The target is the NACHT-NTPase and P-loop NTPases N-terminal domain-containing protein of Xylaria bambusicola.

Target sequence: MEGFAALGVVVNVAQVLEYGFKLLQKSGNLRDVGVLDPDLDNDARRVRTLAASLSTQALPTSHEGLQNLALQCVEVSAELIEELDALRVTDPKSKRQRVMAIWKSERRKKHIDTLEKRLNSYKTQLNLHLSSLSR

Starting antibody Fv, with heavy (HC) and light (LC) chains each numbered sequentially: VH: QVQLQQSGAELVKPGASVKLSCKASGYFDGFRPFNWVRQRPEQGLEWIGWIQPVYDARQYNEKFKGKATLTTDTSSSTAYMQLSRLTSEDSAVYFCARYEGDSRLAYWGQGTLVTVSA VL: DIVMTQSPATLSVTPGDRVSLSCRASQSISVFVHWYQQKSHESPRLLIKYASYLLSGIPSRFSGSGSGSDFTLSINSVEPEDVGVYYCQNGNELPITFGAGTKLELK

Modelled complex:
């Protein structure tokens, strides 16, 4: 029963990671600072909620690493939502904001790359945990 | 890690304005907003608003629109809050805090006491 | 705005007591609640993130629980240094809102 419950969480964490990568790719492709895709914000909040529910599932202590991994997914989603919230409140008609657009675009891409590196680390941790279960 | 150093206490008259500062030391990531929180005597914590340096984005609690104005100087890693048209109701300690997603305020400055007295 | 309601307002304790502090959100916020401790003349300190996860360096006598709209901070054996005010905070959405606080004091 422990292995069956843990495998279910592994599958669900894997799905959250895949959706997280897709969200980051969409976020890195944003063209205008003041124009947001509301579907992107809703998707990010959905990922956060799903990962939070996984982080609270009761598992045997031997699988504490899976709950920590789900929490780390919540944290990445939260960072992305924070950046999307900042983009939403930016005034796109401001001359100052437009002059900074190129600089902001490069800073955003670097930030998204950092978040992607974190998700890759979590994917590696998940694969190690999955290998442990298959034995 | 990051430390937040706030400017010193202010004693001012009603109707005046003050500008408070909050300097981040250590590694500074401009994507992490500065938040401002008010604590009036013997009262709880009230969120004033945040400013995100990279996007120069601001969001205010409705209670503080028109009272507080948030700015930053990215080159010095400093956030500022100007409080205008001060009254005795504005006498409080004002904290800055670093936002870390999901509204987590993980790092706090020491607070700045503002006293508004005739 | 999400209203966070804390009870009791004041809790008088003896060292060694087990205590629980209640926080209720006006709507479901899943696990997106954070807890802060503020000692006299100090800045607030983040104790617990996401309802139940202790920050590094926080004594293990502290714990948090709950999801949805009802949350609890527990101290399983109060120490004199735990005197202060404890705030819960909505972490689900803006605006950031805090409970009114629970003051923990010694008898």
């Amino acid at each position: 029963m422990e292995g069956f419950a843990a495998l279910g969480v592994v599958v669900n964490v894997a799905q959250v990671l895949e959706y997280g990568f897709k969200l980051l790719q969409k976020s890195g492709n944003l063209r205008d600072v003041g124009v947001l895709d509301p579907d992107l914000d809703n998707d990010a909040r959905r990922v956060r909620t799903l990962a939070a529910s996984l982080s609270t599932q009761a598992l045997p202590t031997s699988h504490e690493g899976l709950q920590n991994l789900a929490l780390q997914c919540v944290e990445v989603s939260a960072e992305l939502i924070e950046e999307l919230d900042a983009l939403r409140v930016t005034d796109p008609k401001s001359k100052r904001q437009r002059v900074m657009a190129i600089w902001k675009s490069e800073r955003r891409k670097k930030h998204i790359d950092t978040l992607e590196k974190r998700l890759n680390s979590y994917k590696t941790q998940l694969n190690l945990h999955l290998s442990s279960l298959s034995r | 890690q990051v430390q937040l150093q706030q400017s010193g206490a202010e004693l001012v008259k009603p109707g005046a304005s003050v500008k408070l500062s909050c300097k981040a030391s250590g590694y500074f990531d401009g994507f992490r907003p500065f938040n401002w929180v008010r604590q009036r005597p013997e009262q709880g914590l009230e969120w004033i608003g945040w400013i995100q340096p990279v996007y120069d984005a601001r969001q205010y609690n409705e209670k503080f629109k028109g009272k507080a104005t948030l700015t930053t100087d990215t080159s010095s890693s400093t956030a500022y809050m100007q409080l205008s048209r001060l009254t005795s109701e504005d006498s409080a300690v004002y904290f800055c805090a670093r936002y870390e997603g999901d509204s987590r305020l993980a790092y706090w400055g020491q607070g700045t006491l503002v006293t508004v007295s005739a | 705005d999400i209203v966070m309601t804390q009870s009791p307002a004041t809790l008088s304790v003896t060292p060694g007591d087990r205590v629980s502090l209640s926080c209720r959100a006006s709507q479901s916020i899943s696990v997106f609640v954070h807890w802060y401790q503020q000692k006299s003349h100090e800045s607030p300190r983040l104790l617990i993130k996401y309802a139940s996860y202790l920050l590094s360096g926080i004594p293990s006598r502290f714990s948090g629980s709950g999801s949805g709209s009802d949350f609890t901070l527990s101290i399983n054996s109060v120490e004199p240094e735990d005197v202060g005010v404890y705030y819960c905070q909505n972490g689900n959405e803006l605006p950031i809102t805090f409970g009114a606080g629970t003051k923990l004091e010694l008898k």

Every structure and every effect on binding described here is computed, not measured.

Problem, trial 1: Would the HC Gly101→Asp, LC Tyr53→Phe variant bind the target weaker than the running best, the starting design, or stronger?

Solution: Much weaker, most likely, with no reliable pose predicted. Phe lacks the hydroxyl that lets LC Tyr53 hydrogen-bond to the backbone of target Ser55, and HC Asp101 brings negative charge near target Glu82. Either change could be responsible, and neither is kept.

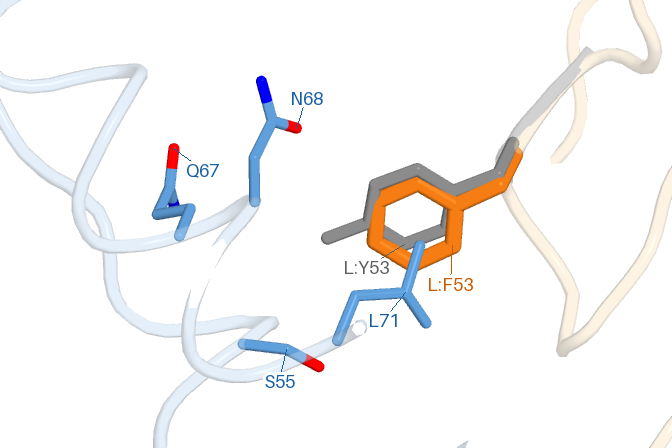
LC Tyr53→Phe overlaid on the earlier pose near target Ser55 and Leu71, with the old side chain gray, the new orange and target residues blue. Dashes in these pictures mark polar contacts in a single prediction; the text follows the consensus of the predictions, so the two can differ.

Problem, trial 2: Predict the outcome of HC Phe31→Tyr and LC Ser30→Glu on complex formation with the target.

Solution: Complex formation is predicted to be strongly disfavoured, and the pose becomes uncertain. HC Phe31 rests against target Glu83, Arg107, Arg108 and His111, where an added hydroxyl may not fit. LC Ser30 has no lasting contact to lose, though a new charge there could also hurt. Both changes are dropped.

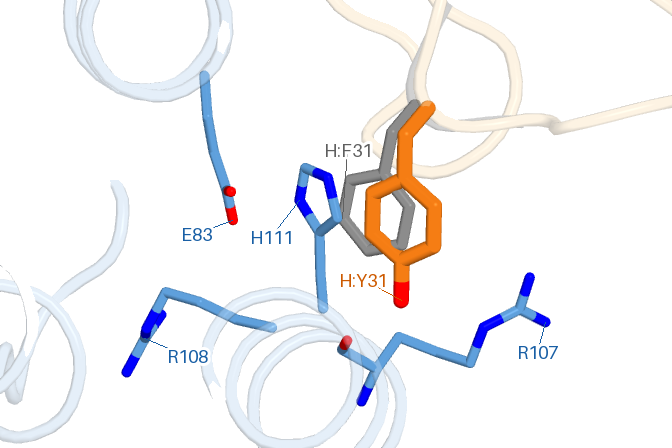
HC Phe31→Tyr overlaid on the earlier pose, with target Glu83, Arg107, Arg108 and His111.

Problem, trial 3: Evaluate how LC Tyr50→Met and LC Tyr53→Arg affect this binder compared with the running best.

Solution: It probably underperforms by a wide margin, with no dependable pose. Both tyrosines lie against target Leu71, and LC Tyr50 also covers target Val74 and Glu75. Flexible side chains may cover this largely hydrophobic patch less well than rings do. The tyrosines stay.

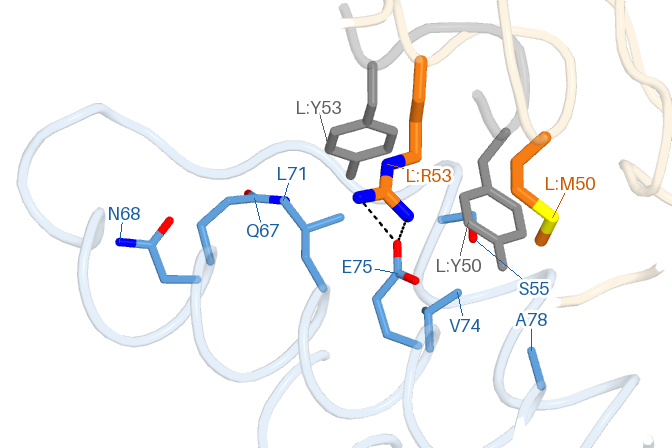
LC Tyr50→Met and Tyr53→Arg near target Ser55, Leu71, Val74 and Glu75.

Problem, trial 4: True or false: with HC Pro33→Leu and HC Arg58→Leu, the binder no longer binds the target as well as the running best.

Solution: True; it is predicted to bind far less well, and cannot be placed with confidence. HC Pro33 only grazes target Glu82, and HC Arg58 target Val89, so contacts do not explain the loss. Proline may help shape CDR-H1. The variant is discarded.

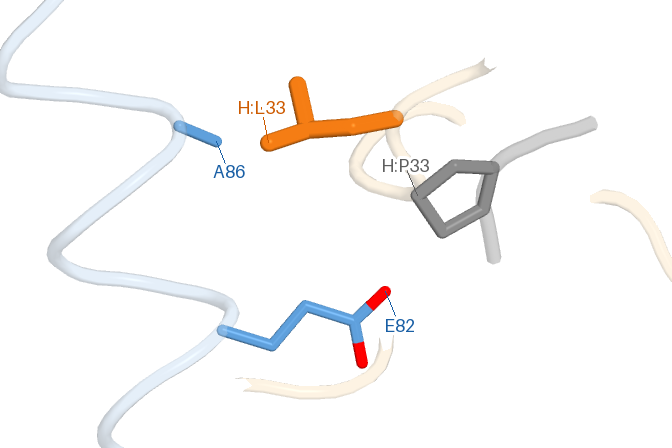
HC Pro33→Leu near target Glu82 and Ala86.

Problem, trial 5: Would the HC Arg32→Lys, HC Asp102→Asn variant bind the target weaker than the running best, or stronger?

Solution: Stronger, most likely. HC Lys32 keeps the salt bridge to target Glu79, now packs against it too, and avoids the old arginine's close approach to positively charged target Arg118. HC Asn102 gives up a salt bridge to target Arg48 and has no stable contact yet. Less charge repulsion may explain the gain, as CDR-H3 also faces acidic residues. Both changes carry forward.

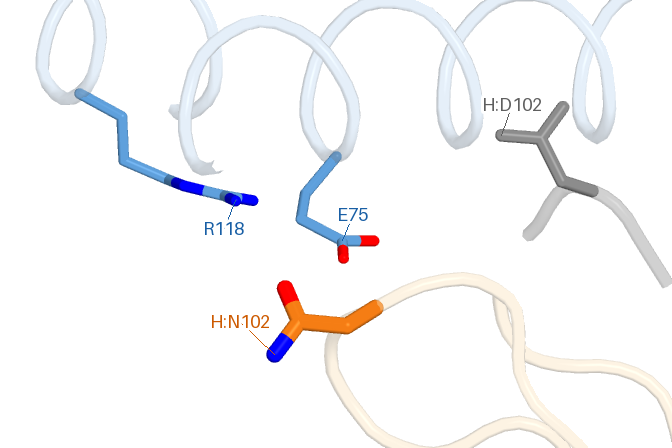
HC Asp102→Asn, with the old binder overlaid on the new pose and target Glu75 and Arg118 drawn.

Problem, trial 6: Predict the outcome of HC Tyr99→Leu on complex formation with the target.

Solution: Complex formation is predicted to be strongly disfavoured, and no trustworthy pose emerges. HC Tyr99 leans on target Glu82 from the base of CDR-H3. In this background, the smaller leucine may offer too little support. The change is not kept.

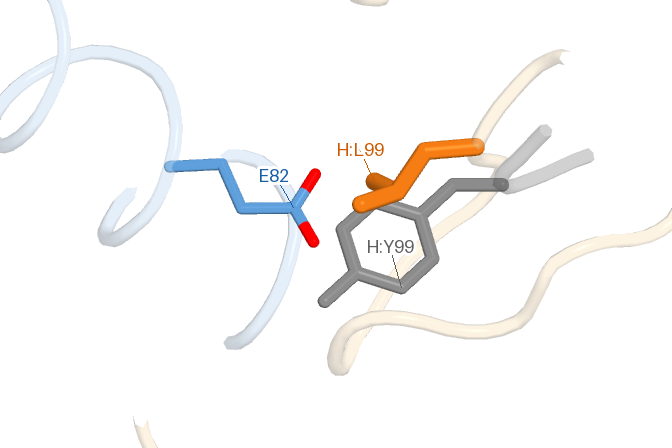
HC Tyr99→Leu beside target Glu82.

Problem, trial 7: Evaluate how HC Tyr99→Leu, LC Ser30→Phe and LC Asn92→Asp affect this binder compared with the running best.

Solution: It probably outperforms the running best. LC Phe30 reaches target Thr49, Ala52 and Ser53, small residues that leave room for a ring. LC Asp92 turns a hydrogen bond with target Arg48 into a salt bridge, although LC Lys49 loses its bridge to target Glu75. HC Leu99 now packs against target Glu82. Since it fared badly alone, the LC changes presumably compensate for it or help it fit. All three carry forward.

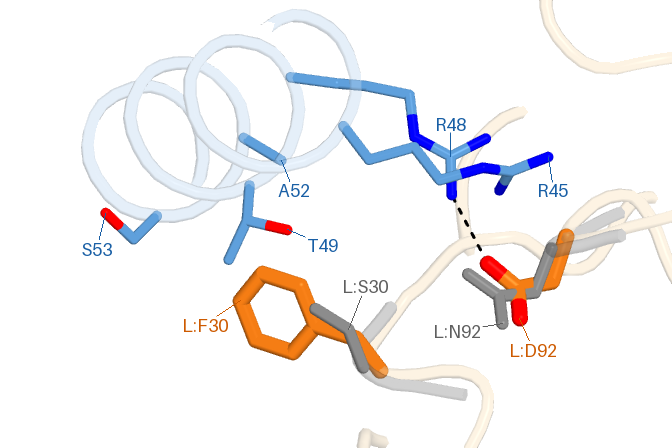
LC Asn92→Asp and Ser30→Phe with target Arg45, Arg48, Thr49, Ala52 and Ser53.

Problem, trial 8: True or false: with LC Glu93→Lys, the binder no longer binds the target as well as the running best.

Solution: False; it is predicted to bind better now. Either residue merely brushes target Arg45, so the benefit seems indirect. LC Asp92 gains a salt bridge to that arginine, perhaps because an acidic neighbour no longer competes, and HC Tyr55 gains contact with target Arg107. The change is kept.

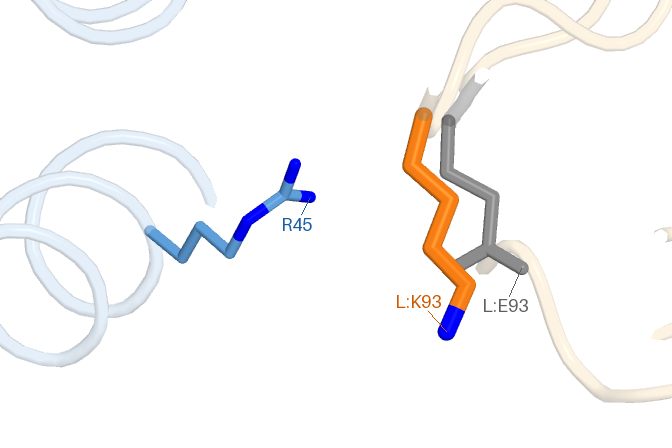
LC Glu93→Lys beside target Arg45.

Problem, trial 9: Would the LC Phe30→Ser, LC Lys93→Glu, LC Leu94→Tyr variant bind the target weaker than the running best, or stronger?

Solution: Much weaker, most likely. LC Ser30 retains only a faint touch on target Ala52, LC Glu93 makes no consistent contact, and LC Tyr94 loses leucine's packing against target Asp85. HC contacts also rearrange. Undoing two earlier changes plausibly hurts, but the share of each change is unknown. None is kept.

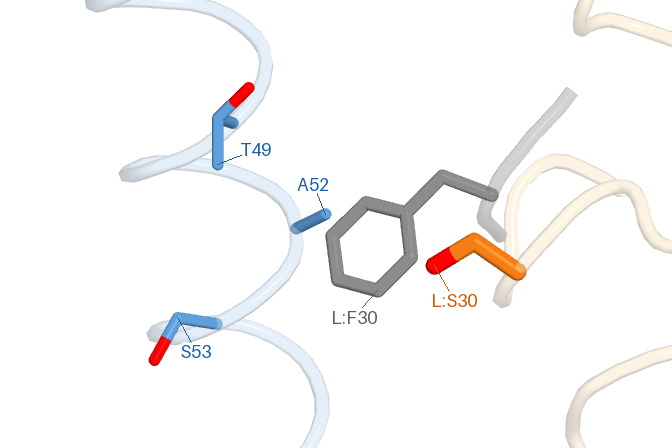
LC Phe30→Ser near target Thr49, Ala52 and Ser53.

Problem, trial 10: Predict the outcome of LC Phe32→Gln on complex formation with the target.

Solution: Complex formation is predicted to be strongly disfavoured, leaving the pose unresolved. LC Phe32 lies against target Arg48 and Ala52. A flat ring suits an arginine side chain and an alanine methyl, and polar, flexible glutamine probably cannot replace that surface. The phenylalanine stays.

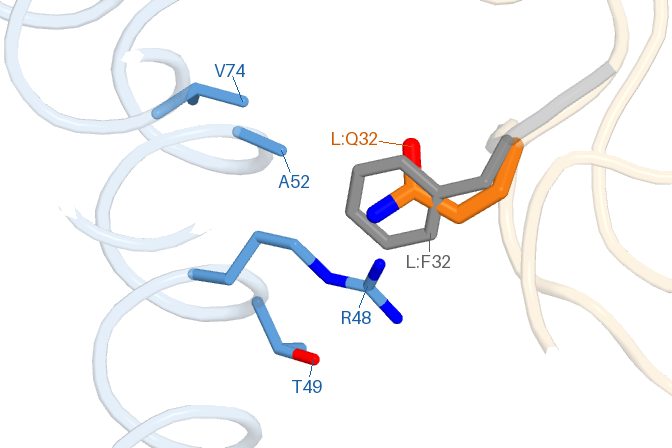
LC Phe32→Gln overlaid on the earlier pose near target Arg48 and Ala52.

Problem, trial 11: Evaluate how HC Ser103→Tyr and LC Val31→Ile affect this binder compared with the running best.

Solution: It probably outperforms the running best. Both old residues hardly reach the target, whereas HC Tyr103 hydrogen-bonds to target Asp85 and LC Ile31 nestles against target Ala52 and Thr56. HC Lys32 adds a salt bridge to target Glu82, and HC Tyr55 trades target Lys104 for Arg98 and Ile102. Longer side chains appear to close gaps, and both carry forward.

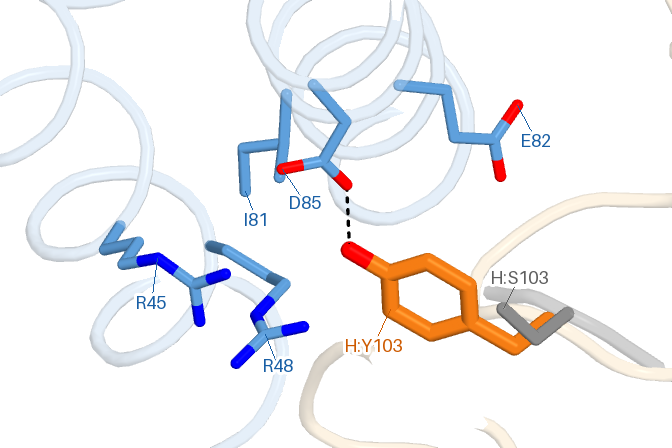
HC Ser103→Tyr near target Arg48, Glu82 and Asp85.

Problem, trial 12: True or false: with HC Tyr103→Leu, LC Phe30→Trp and LC Ile31→Arg, the binder no longer binds the target as well as the running best.

Solution: True; it is predicted to bind far less well, without a credible pose. HC Leu103 cannot supply tyrosine's hydrogen bond to target Asp85, while bulky LC Trp30 and charged LC Arg31 may crowd the surface around target Ala52. Any of these could matter, and all are dropped.

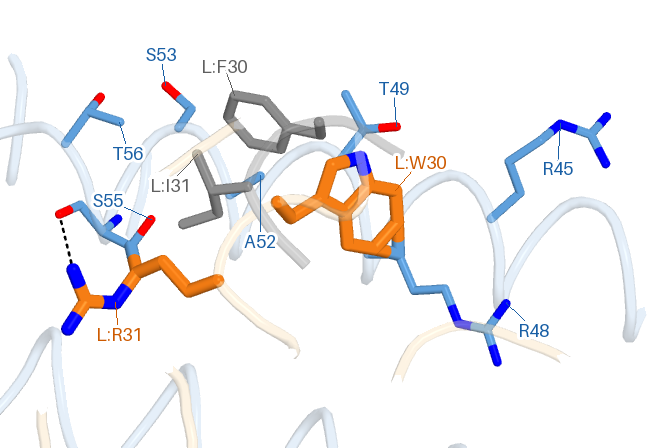
LC Phe30→Trp and Ile31→Arg near target Ala52, Ser53 and Thr56.

Problem, trial 13: Would the HC Tyr55→Met, LC Asp92→Ser, LC Leu94→Val variant bind the target weaker than the running best, or stronger?

Solution: Much weaker, most likely, and no firm pose is found. HC Tyr55 hydrogen-bonds to target Glu83 and fits among target Leu87, Ile102 and Arg108; methionine has neither its hydroxyl nor its ring. LC Ser92 cannot form salt bridges with target Arg45 and Arg48, and LC Val94 may fall short of target Asp85. The running best is unchanged.

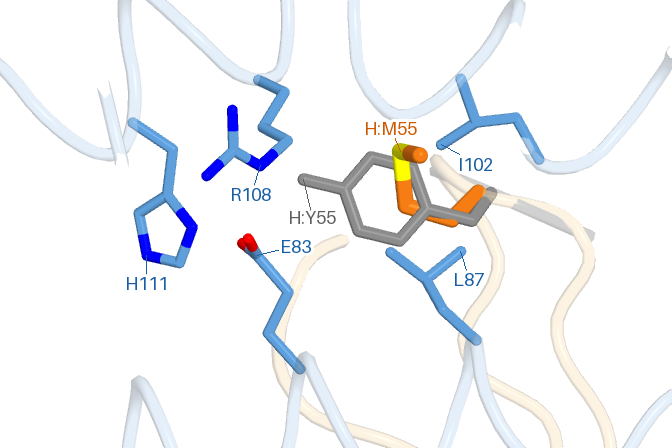
HC Tyr55→Met overlaid on the earlier pose, with target Glu83, Leu87, Ile102 and Arg108.

Problem, trial 14: Predict the outcome of HC Gly101→Leu and HC Asn102→Tyr on complex formation with the target.

Solution: Complex formation is predicted to be strongly disfavoured. HC Asn102 by now hydrogen-bonds to target Arg48; tyrosine loses that bond, though it packs against target Glu82. HC Leu101, like glycine, only skims the target. HC Tyr55 and Asp56 lose backbone hydrogen bonds to target Arg98, suggesting that a bulkier CDR-H3 shifts the binder. Neither change is kept.

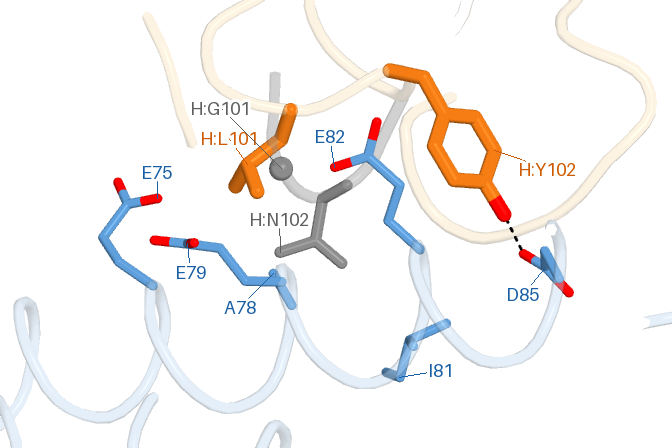
HC Asn102→Tyr and Gly101→Leu, with the old binder overlaid on the new pose near target Glu75, Glu79 and Glu82.

The overall best comes from trial 11 and is predicted to bind far better than the start. It carries HC Lys32, Leu99, Asn102 and Tyr103, and LC Phe30, Ile31, Asp92 and Lys93.

Final sequence: VH: QVQLQQSGAELVKPGASVKLSCKASGYFDGFKPFNWVRQRPEQGLEWIGWIQPVYDARQYNEKFKGKATLTTDTSSSTAYMQLSRLTSEDSAVYFCARLEGNYRLAYWGQGTLVTVSA VL: DIVMTQSPATLSVTPGDRVSLSCRASQSIFIFVHWYQQKSHESPRLLIKYASYLLSGIPSRFSGSGSGSDFTLSINSVEPEDVGVYYCQNGDKLPITFGAGTKLELK

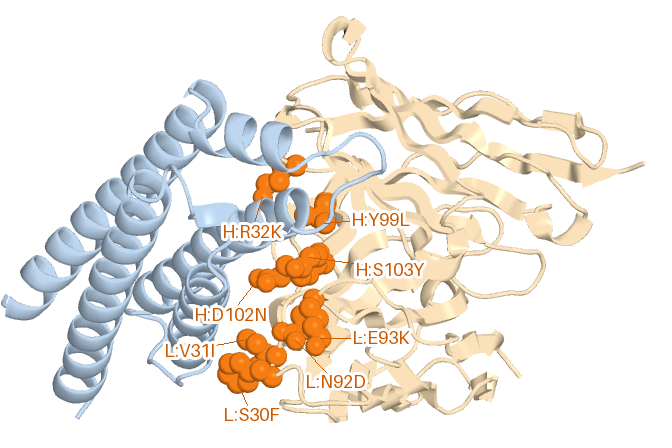
The final complex, with the target pale blue, the binder pale orange and side chains that differ from the start as orange spheres.

The predictions favour matching charges across this helical surface: HC Lys32 and Arg104 for target Glu79, Glu82 and Glu75, and LC Asp92 for target Arg45 and Arg48, with lysine preferred to glutamate at LC position 93. They favour nonpolar LC Phe30, Ile31 and Phe32 around target Ala52, and LC Leu94 against target Asp85. Tyrosines suit sites needing both packing and a hydrogen bond: LC Tyr50 and Tyr53 over target Leu71, and HC Tyr55 at target Glu83. HC Tyr103 supplies a hydroxyl to target Asp85.

The predictions disfavour glutamine at LC position 32, and leucine at HC position 99 without the accompanying LC changes. On evidence from combined changes only, they also argue against replacing those tyrosines, altering HC Phe31 or Pro33, or enlarging HC Gly101 and Asn102.